# Mutating a minibinder against a DUF4304 domain-containing protein

The target is a DUF4304 domain-containing protein from Flavobacteriaceae.

Target sequence: MQSKEFKKLVESNSQKLNLEKYKTAFYAESEDSIVFLILRRSGYSSKYYLRLKTEIKPFKNDLDKEEFVKHDIADILLSLDSESPEIFDLENSLTDSERSEKMENFFTTTVKEWINNMLSKKSISDKHNYENLFLLPYTKSKLGFK

Starting binder: SEEKYVNALVLNGMNYVNHYSYLGGLFKDGKYIFTPELVKAAEDHIREYAKELKLSKESEEETLKRFREWVASQ

In silico complex, binder last:
């Protein structure tokens, strides 16, 4: 699958989750947080990262979406590609059909679940010790953790 | 396999220096500035989580190596 087709595949699946669009990024917002889904390309290969970036309310300042999307900065920063790395490596032997099917399943299960979890302070608090969710000292303090 | 922990901790260390620089207003000419003190704090944070996870010494050293290489490339 070529990069252009892959980006469209990610965009189509992001739209199926009813996410709002900001430039090339997709996001959802709740009373607790804003969550961005961002596709990044590796500087070294045709491998991609699917970043899930969460900023917990209240914000220090009004959120600058341009700055927030531009950099890998977040109260919580995840790379969801790590849960299905074969989908995001365009140099492997997956056919376009296999990649599309795996992507749809990944978005409707794993990606959807993570977005819903990050939209709720209660869900974040219940999962703070999950093996792939390492909280910064700043984020722990913001959530009231020790 | 400890590889998933190493990958997640490297990303966490990257977020540490970027986010702390953002919050502290540590940028100049459109770039975030990573002071030696901030980089050390991020490394200490990595070591604290490696200890909590009981990662092997090899995995902790790989995490710090990859984090330092990323910092150097910025």
């Amino acid at each position: 699958m070529q990069s252009k087709e892959f980006k469209k595949l990610v965009e189509s699946n992001s739209q199926k989750l009813n996410l709002e669009k900001y430039k090339t990024a997709f996001y959802a917002e709740s009373e607790d947080s804003i969550v961005f889904l961002i596709l990044r390309r590796s500087g070294y290969s045709s491998k991609y990262y699917l970043r899930l970036k969460t900023e917990i309310k209240p914000f220090k300042n009004d959120l600058d979406k341009e700055e927030f999307v531009k950099h890998d900065i977040a109260d919580i920063l995840l790379s969801l590609d790590s849960e299905s790395p074969e989908i995001f490596d365009l140099e492997n032997s997956l056919t376009d059909s296999e990649r599309s099917e795996k992507m749809e399943n990944f978005f409707t299960t794993t990606v959807k679940e993570w977005i819903n979890n990050m939209l709720s302070k209660k869900s974040i608090s219940d999962k703070h010790n999950y093996e792939n969710l390492f909280l910064l000292p700043y984020t722990k303090s913001k959530l009231g953790f020790k | 396999s400890e590889e998933k922990y190493v990958n997640a901790l490297v990303l966490n260390g990257m977020n540490y220096v970027n986010h702390y620089s953002y919050l502290g207003g540590l940028f100049k000419d459109g770039k975030y500035i990573f002071t030696p003190e901030l980089v050390k704090a991020a490394e200490d944070h990595i070591r604290e989580y490696a200890k909590e996870l009981k990662l092997s010494k090899e995995s902790e050293e790989e995490t710090l190596k990859r984090f330092r290489e990323w910092v150097a490339s910025q």

Every structure and outcome here comes from a prediction model, and no binding was measured.

1. What does N18Y, in the binder's first helix, do to the starting design? Prediction: The variant ranks higher and becomes the reference, the design on which further mutations are made and judged. Binder Asn18 touches only target Ile73, whereas Tyr18 also reaches His71 and Asp72. The broad ring probably helps by covering more of this target loop.

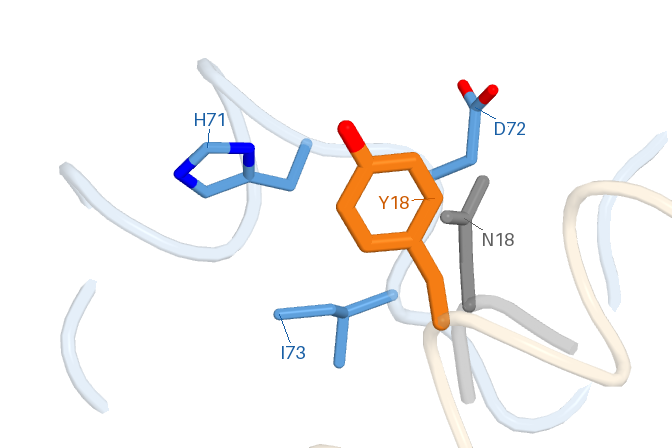
N18Y is shown with the old side chain in gray, the new one in orange, and target His71, Asp72 and Ile73 in blue. Throughout, dashed lines are the polar contacts of just the one model drawn; the text follows the consensus of the predictions, so the two can differ.

2. What happens with Y22F, one turn along the same helix? Prediction: The modelled interaction gets much weaker, so Tyr22 stays. The tyrosine rests against target Phe68 and Ile73, but phenylalanine finds no consistent partner, and binder Leu11, Tyr18 and His19 also lose contacts. The hydroxyl may help seat the ring, although no hydrogen bond from it to the target is seen.

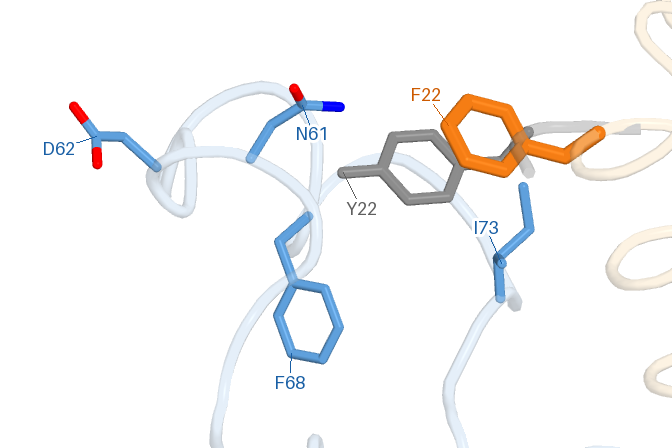
Y22F is shown with target Asn61, Asp62, Phe68 and Ile73.

3. How does H19K, also in the first helix, fare? Prediction: The modelled interaction gets stronger, and the mutation is carried forward. Binder His19 hydrogen-bonds to target Asp75 and touches Ala74 and Leu136. Lys19 keeps those neighbours, adds target Tyr138, and forms salt bridges with Glu55 and Asp75. Its long carbon chain and positive tip seem to suit a site that mixes nonpolar and acidic residues.

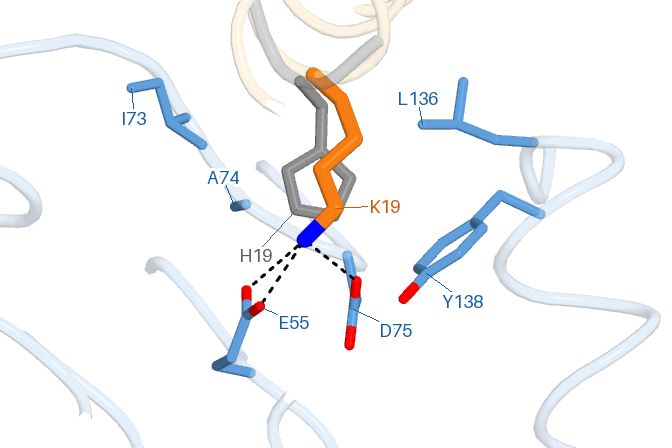
H19K appears among target Glu55, Ala74, Asp75, Leu136 and Tyr138.

4. What follows from G30Y+L53I, in the binder's loop and second helix? Prediction: The pair ranks lower and is dropped. Binder Gly30 grazes target His71, while Tyr30 makes no lasting contact. Ile53 meets target Phe134 as Leu53 does, and binder His45 loses target Leu136. Replacing a flexible glycine or adding a beta-branched residue to a helix could each be costly, but neither mutation is tested alone.

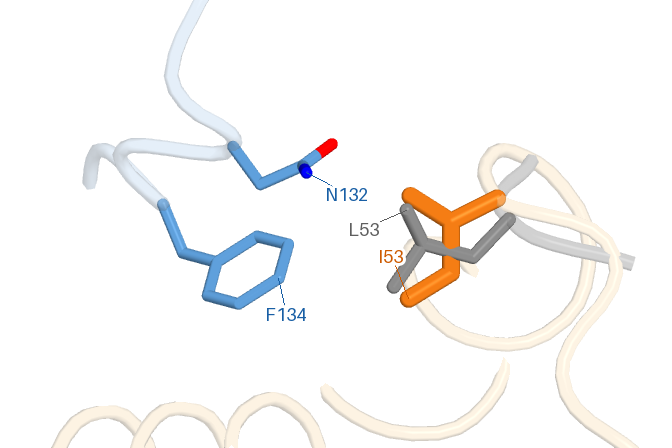
L53I is shown beside target Asn132 and Phe134.

5. What is the effect of Y16Q in the first helix? Prediction: The modelled interaction gets weaker, leaving the reference unchanged. Binder Tyr16 lies across target Leu136 and Pro137, whereas Gln16 reaches only Leu136. Binder His45 picks up the proline, but an aromatic ring probably covers this nonpolar patch better than a polar amide can.

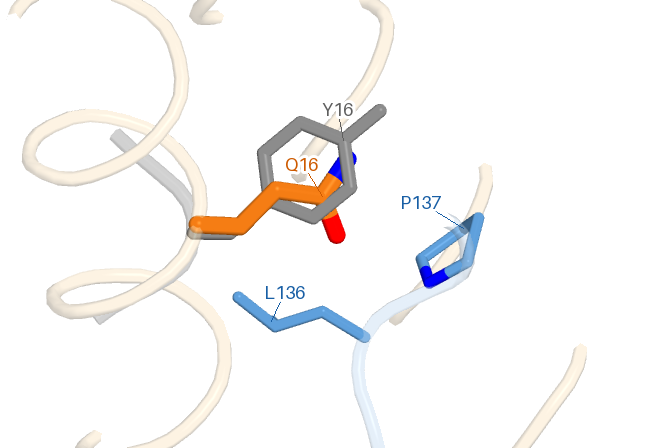
Y16Q is drawn with target Leu136 and Pro137.

6. How does F27M+L53Y, in the loop and second helix, compare? Prediction: It ranks about level with the reference and is not kept. Binder Met27, like Phe27, only brushes target Glu67. Tyr53 retains target Phe134 and adds Asn132, while binder Lys4 gains a salt bridge to target Glu83. The added contacts bring no evident net benefit.

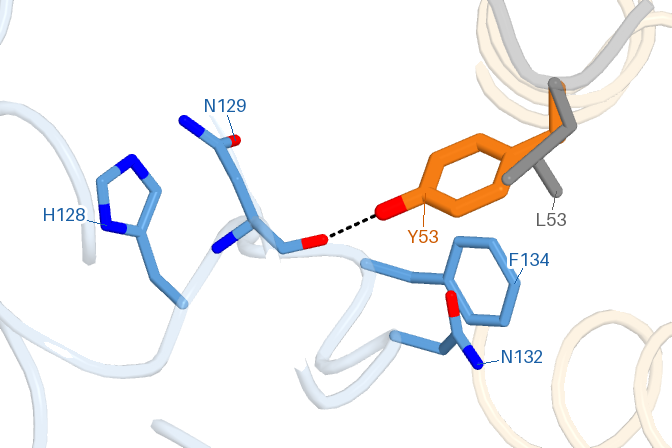
L53Y appears with target His128, Asn129, Asn132 and Phe134.

7. What about L9F+Y49W, in the first and second helices? Prediction: This variant ranks lower and is set aside. Both positions still touch target Phe134, but Trp49 lacks the hydrogen bonds that binder Tyr49 makes to target Lys140 and the Leu135 backbone. Binder Asn12 also loses its hold on Phe134. The missing hydroxyl or crowding by the larger rings may be responsible.

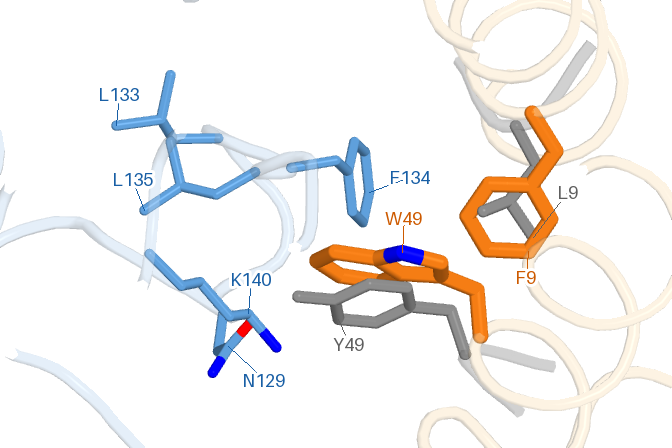
L9F+Y49W is shown around target Phe134, Leu135 and Lys140.

8. Does Y5L, early in the first helix, matter? Prediction: The modelled interaction is essentially unchanged, and Tyr5 stays. The tyrosine only skims target Asn132 and Phe134, and leucine skims Phe134 alone. Binder Tyr22 regains target Phe68. Position 5 appears to lie at the edge of the interface, where a ring adds little.

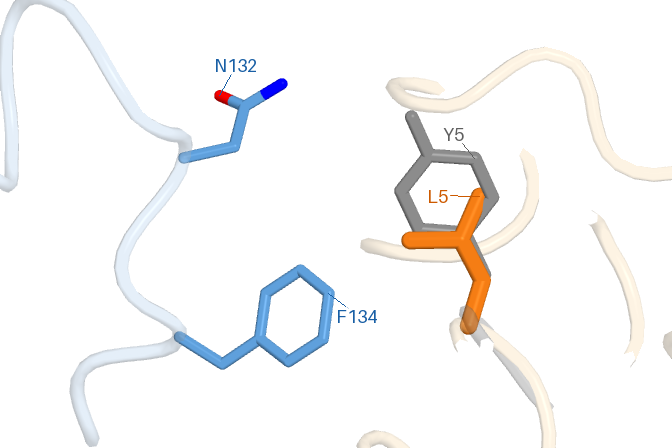
Y5L is drawn near target Asn132 and Phe134.

9. What does M14K+F27K do in the first helix and loop? Prediction: It ranks higher and becomes the reference. Binder Met14 has no regular partner, while Lys14 lightly touches target Asp72. Lys27 turns a glancing contact with target Glu67 into a salt bridge. Meanwhile, binder Leu11 loses target Leu78 and Ser79, and binder Tyr49 loses its bond to target Lys140. Matching the target's negative charges plausibly outweighs these losses, though neither lysine can be credited alone.

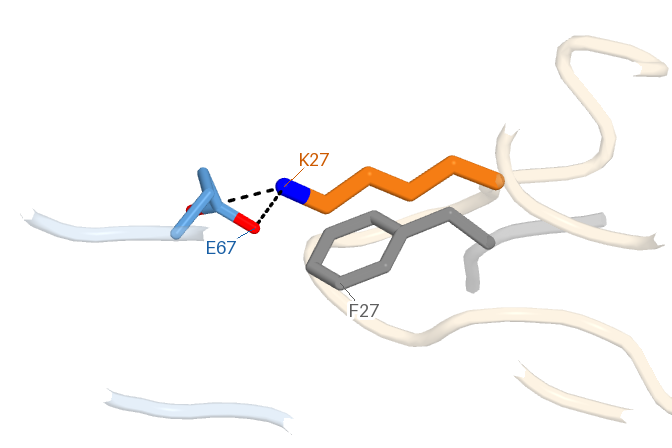
F27K is shown with target Glu67.

10. How does the first helix respond to Y18V? Prediction: The variant ranks far lower and is discarded. Binder Tyr18 spans target His71, Asp72 and Ile73, but with valine the model cannot place the binder reliably, so new contacts cannot be read. Valine is presumably too short to cover that loop.

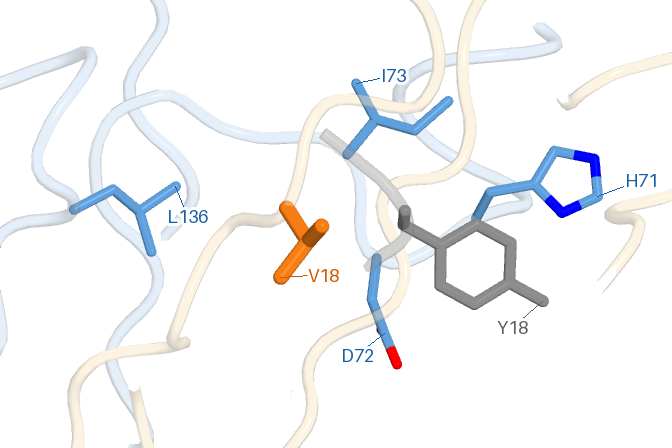
Y18V is overlaid on the earlier design's pose, with target His71, Asp72, Ile73 and Leu136.

11. What comes of Y32L in the binder's loop? Prediction: The modelled interaction gets much weaker, and the reference stands. Binder Tyr32 hydrogen-bonds to target Glu67 and leans on His71 and Ile73, while leucine retains only a faint contact with Ile73. Binder Asn12 and Leu23 also lose hydrogen bonds. Leucine has neither ring nor hydroxyl, and its effect on other contacts suggests that Tyr32 helps position the binder.

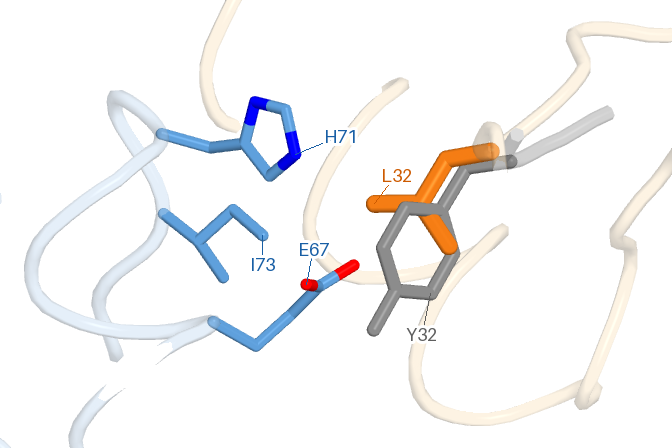
Y32L appears beside target Glu67, His71 and Ile73.

12. Where does N12A, in the first helix, rank? Prediction: It comes out about even and is not adopted. Binder Asn12 sits against target Phe134 and hydrogen-bonds to its backbone, whereas alanine scarcely reaches it. Binder Leu11 regains target Leu78. The hydrogen bond seems to offer little net gain, perhaps because its partners can also bond to water.

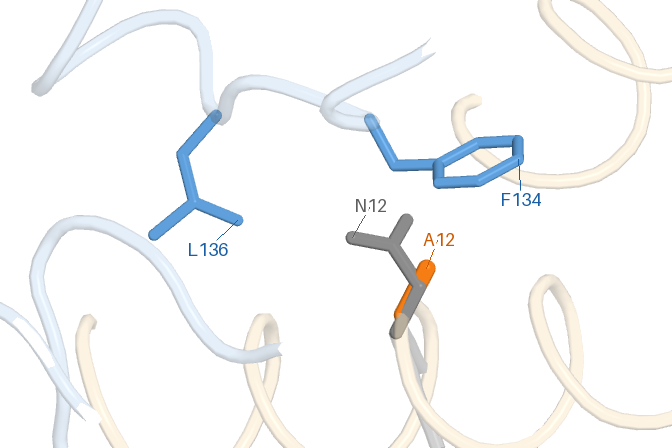
N12A is drawn with target Phe134 and Leu136.

13. What is the result of L11M+Y49R, in the first and second helices? Prediction: The modelled interaction gets weaker, so neither mutation is kept. Binder Met11 preserves leucine's contacts with target Arg51 and Leu77 and adds Ser79. Binder Arg49 still touches target Phe134, but loses the bond to the Leu135 backbone and brings positive charge near Lys140. Repulsion is a plausible cause, although methionine may also contribute.

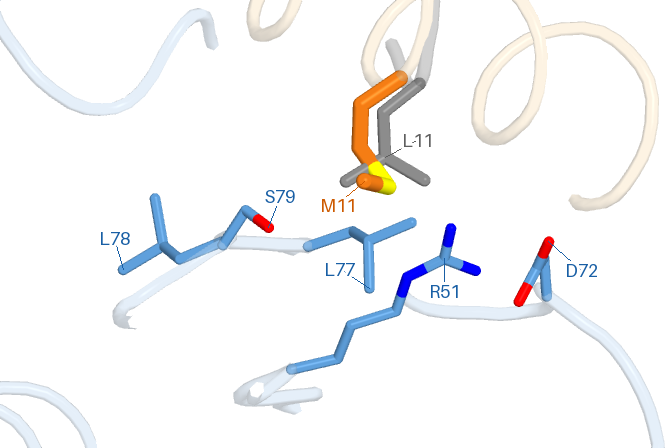
L11M is shown with target Arg51, Leu77, Leu78 and Ser79.

14. How does A8F+L53Q, in the same two helices, fare? Prediction: It ranks far lower and is dropped. Binder Ala8 and Leu53 both nestle against target Phe134 in the reference, but the variant has no dependable docked position. Phenylalanine may overfill the space while glutamine makes it more polar, and these effects cannot be separated here.

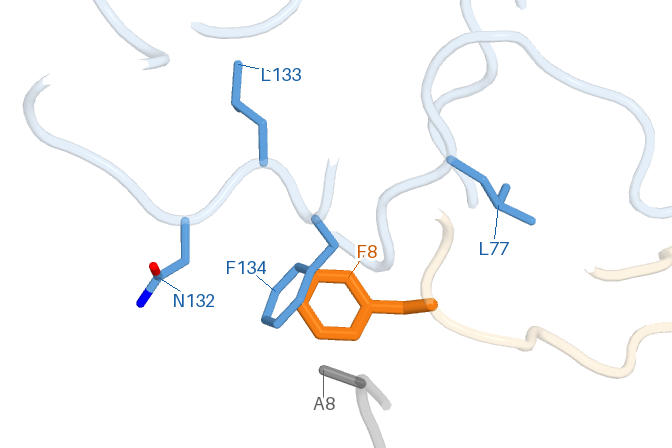
A8F is overlaid on the earlier design's pose, with target Leu77, Asn132, Leu133 and Phe134.

15. What does K27R do in the loop? Prediction: The ranking hardly moves, and Lys27 stays. Arginine forms a salt bridge with target Glu67 just as lysine does, suggesting that either positive side chain serves here.

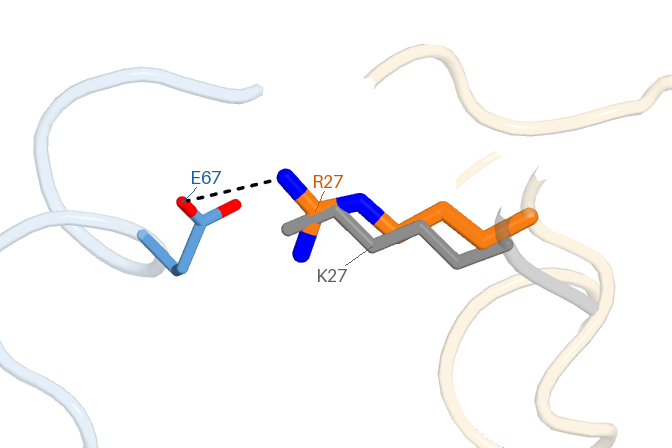
K27R appears next to target Glu67.

16. What happens with K19V in the first helix? Prediction: The modelled interaction gets far weaker, and the mutation is rejected. Binder Lys19 pairs with target Glu55 and Asp75 while touching Ala74, Leu136 and Tyr138. The variant's placement is uncertain, but a short, neutral valine cannot form those salt bridges, which probably explains much of the loss.

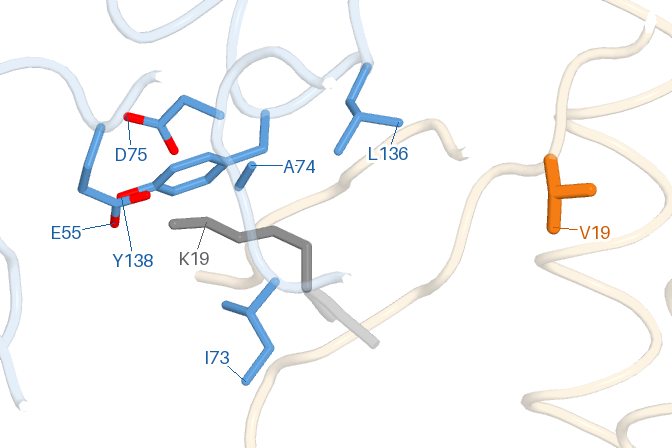
K19V is superimposed on the earlier design's pose, with target Glu55, Asp75, Leu136 and Tyr138.

17. How does N15V+K19P, within the first helix, compare? Prediction: The pair ranks far lower and is not retained. No trustworthy arrangement of the complex emerges. Binder Asn15 touches target Leu77 and hydrogen-bonds to the Ala74 backbone, a bond valine's side chain cannot make. Proline removes the charge of binder Lys19 and may distort the helix, so the importance of Asn15 itself remains open.

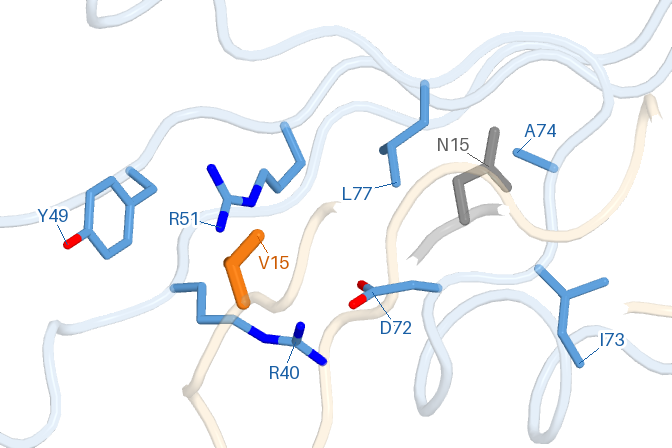
N15V is superimposed on the earlier design's pose, with target Arg51, Ile73, Ala74 and Leu77.

18. What is the effect of K14Y in the first helix? Prediction: The modelled interaction stays about the same, and Lys14 remains. Tyrosine makes fuller contact with target Asp72 than lysine does, without a clear benefit. Positive charge therefore seems optional at binder position 14, which hints that Lys27 matters more in variant 9.

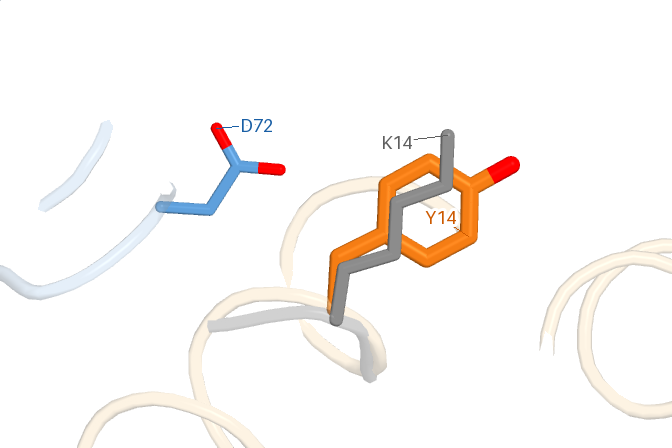
K14Y is drawn beside target Asp72.

19. What follows from Y32K in the loop? Prediction: The variant ranks much lower, and the reference is unchanged. Binder Lys32 keeps none of tyrosine's contacts with target Glu67, His71 and Ile73. Binder Tyr18 also loses target His71 and Asp72, and binder Tyr22 loses Ile73. A positive charge does not secure a salt bridge here, and as with Y32L, tyrosine's shape and hydroxyl seem hard to replace.

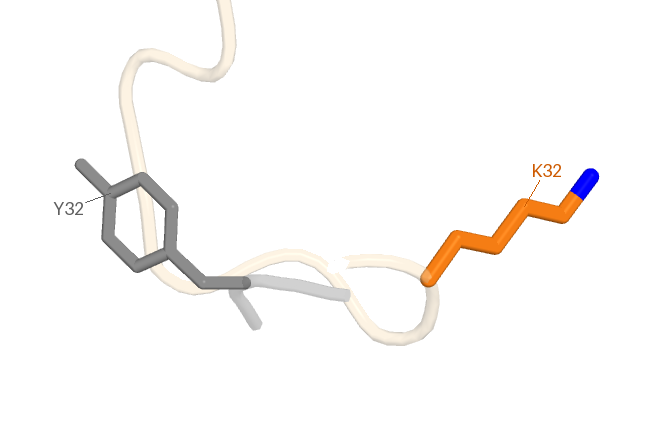
Y32K is shown with the old binder overlaid on the new pose, and no target residue is near enough to be drawn.

The best design carries M14K+N18Y+H19K+F27K. It ranks far higher than the starting binder, and its interface is predicted with confidence.

Final binder: SEEKYVNALVLNGKNYVYKYSYLGGLKKDGKYIFTPELVKAAEDHIREYAKELKLSKESEEETLKRFREWVASQ

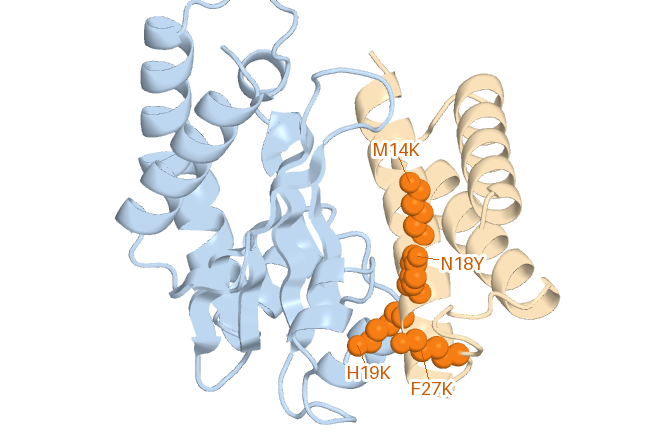
The final complex is shown with the target in pale blue, the binder in pale orange, and the side chains changed by M14K+N18Y+H19K+F27K as orange spheres.

The predictions favor tyrosines at binder positions 18, 22 and 32, gathered around target Ile73 and its loop. They also favor positive charge facing the target's acids: Lys19 for Glu55 and Asp75, and probably lysine or arginine at 27 for Glu67. Binder Tyr16 suits the nonpolar surface of target Leu136 and Pro137. Around target Phe134, nothing tried improves on the binder's small Ala8, nonpolar Leu9 and Leu53, and hydrogen-bonding Tyr49, although that evidence comes from paired mutations. Binder positions 5, 12 and 14 tolerate the replacements tried.

The predictions argue against trimming the tyrosines at 16, 18, 22 or 32, even by just the hydroxyl at 22, and against a short, neutral residue at 19. Less certainly, they disfavor crowding target Phe134 from binder positions 8, 9 or 49, placing positive charge beside target Lys140, and putting proline in the binder's first helix.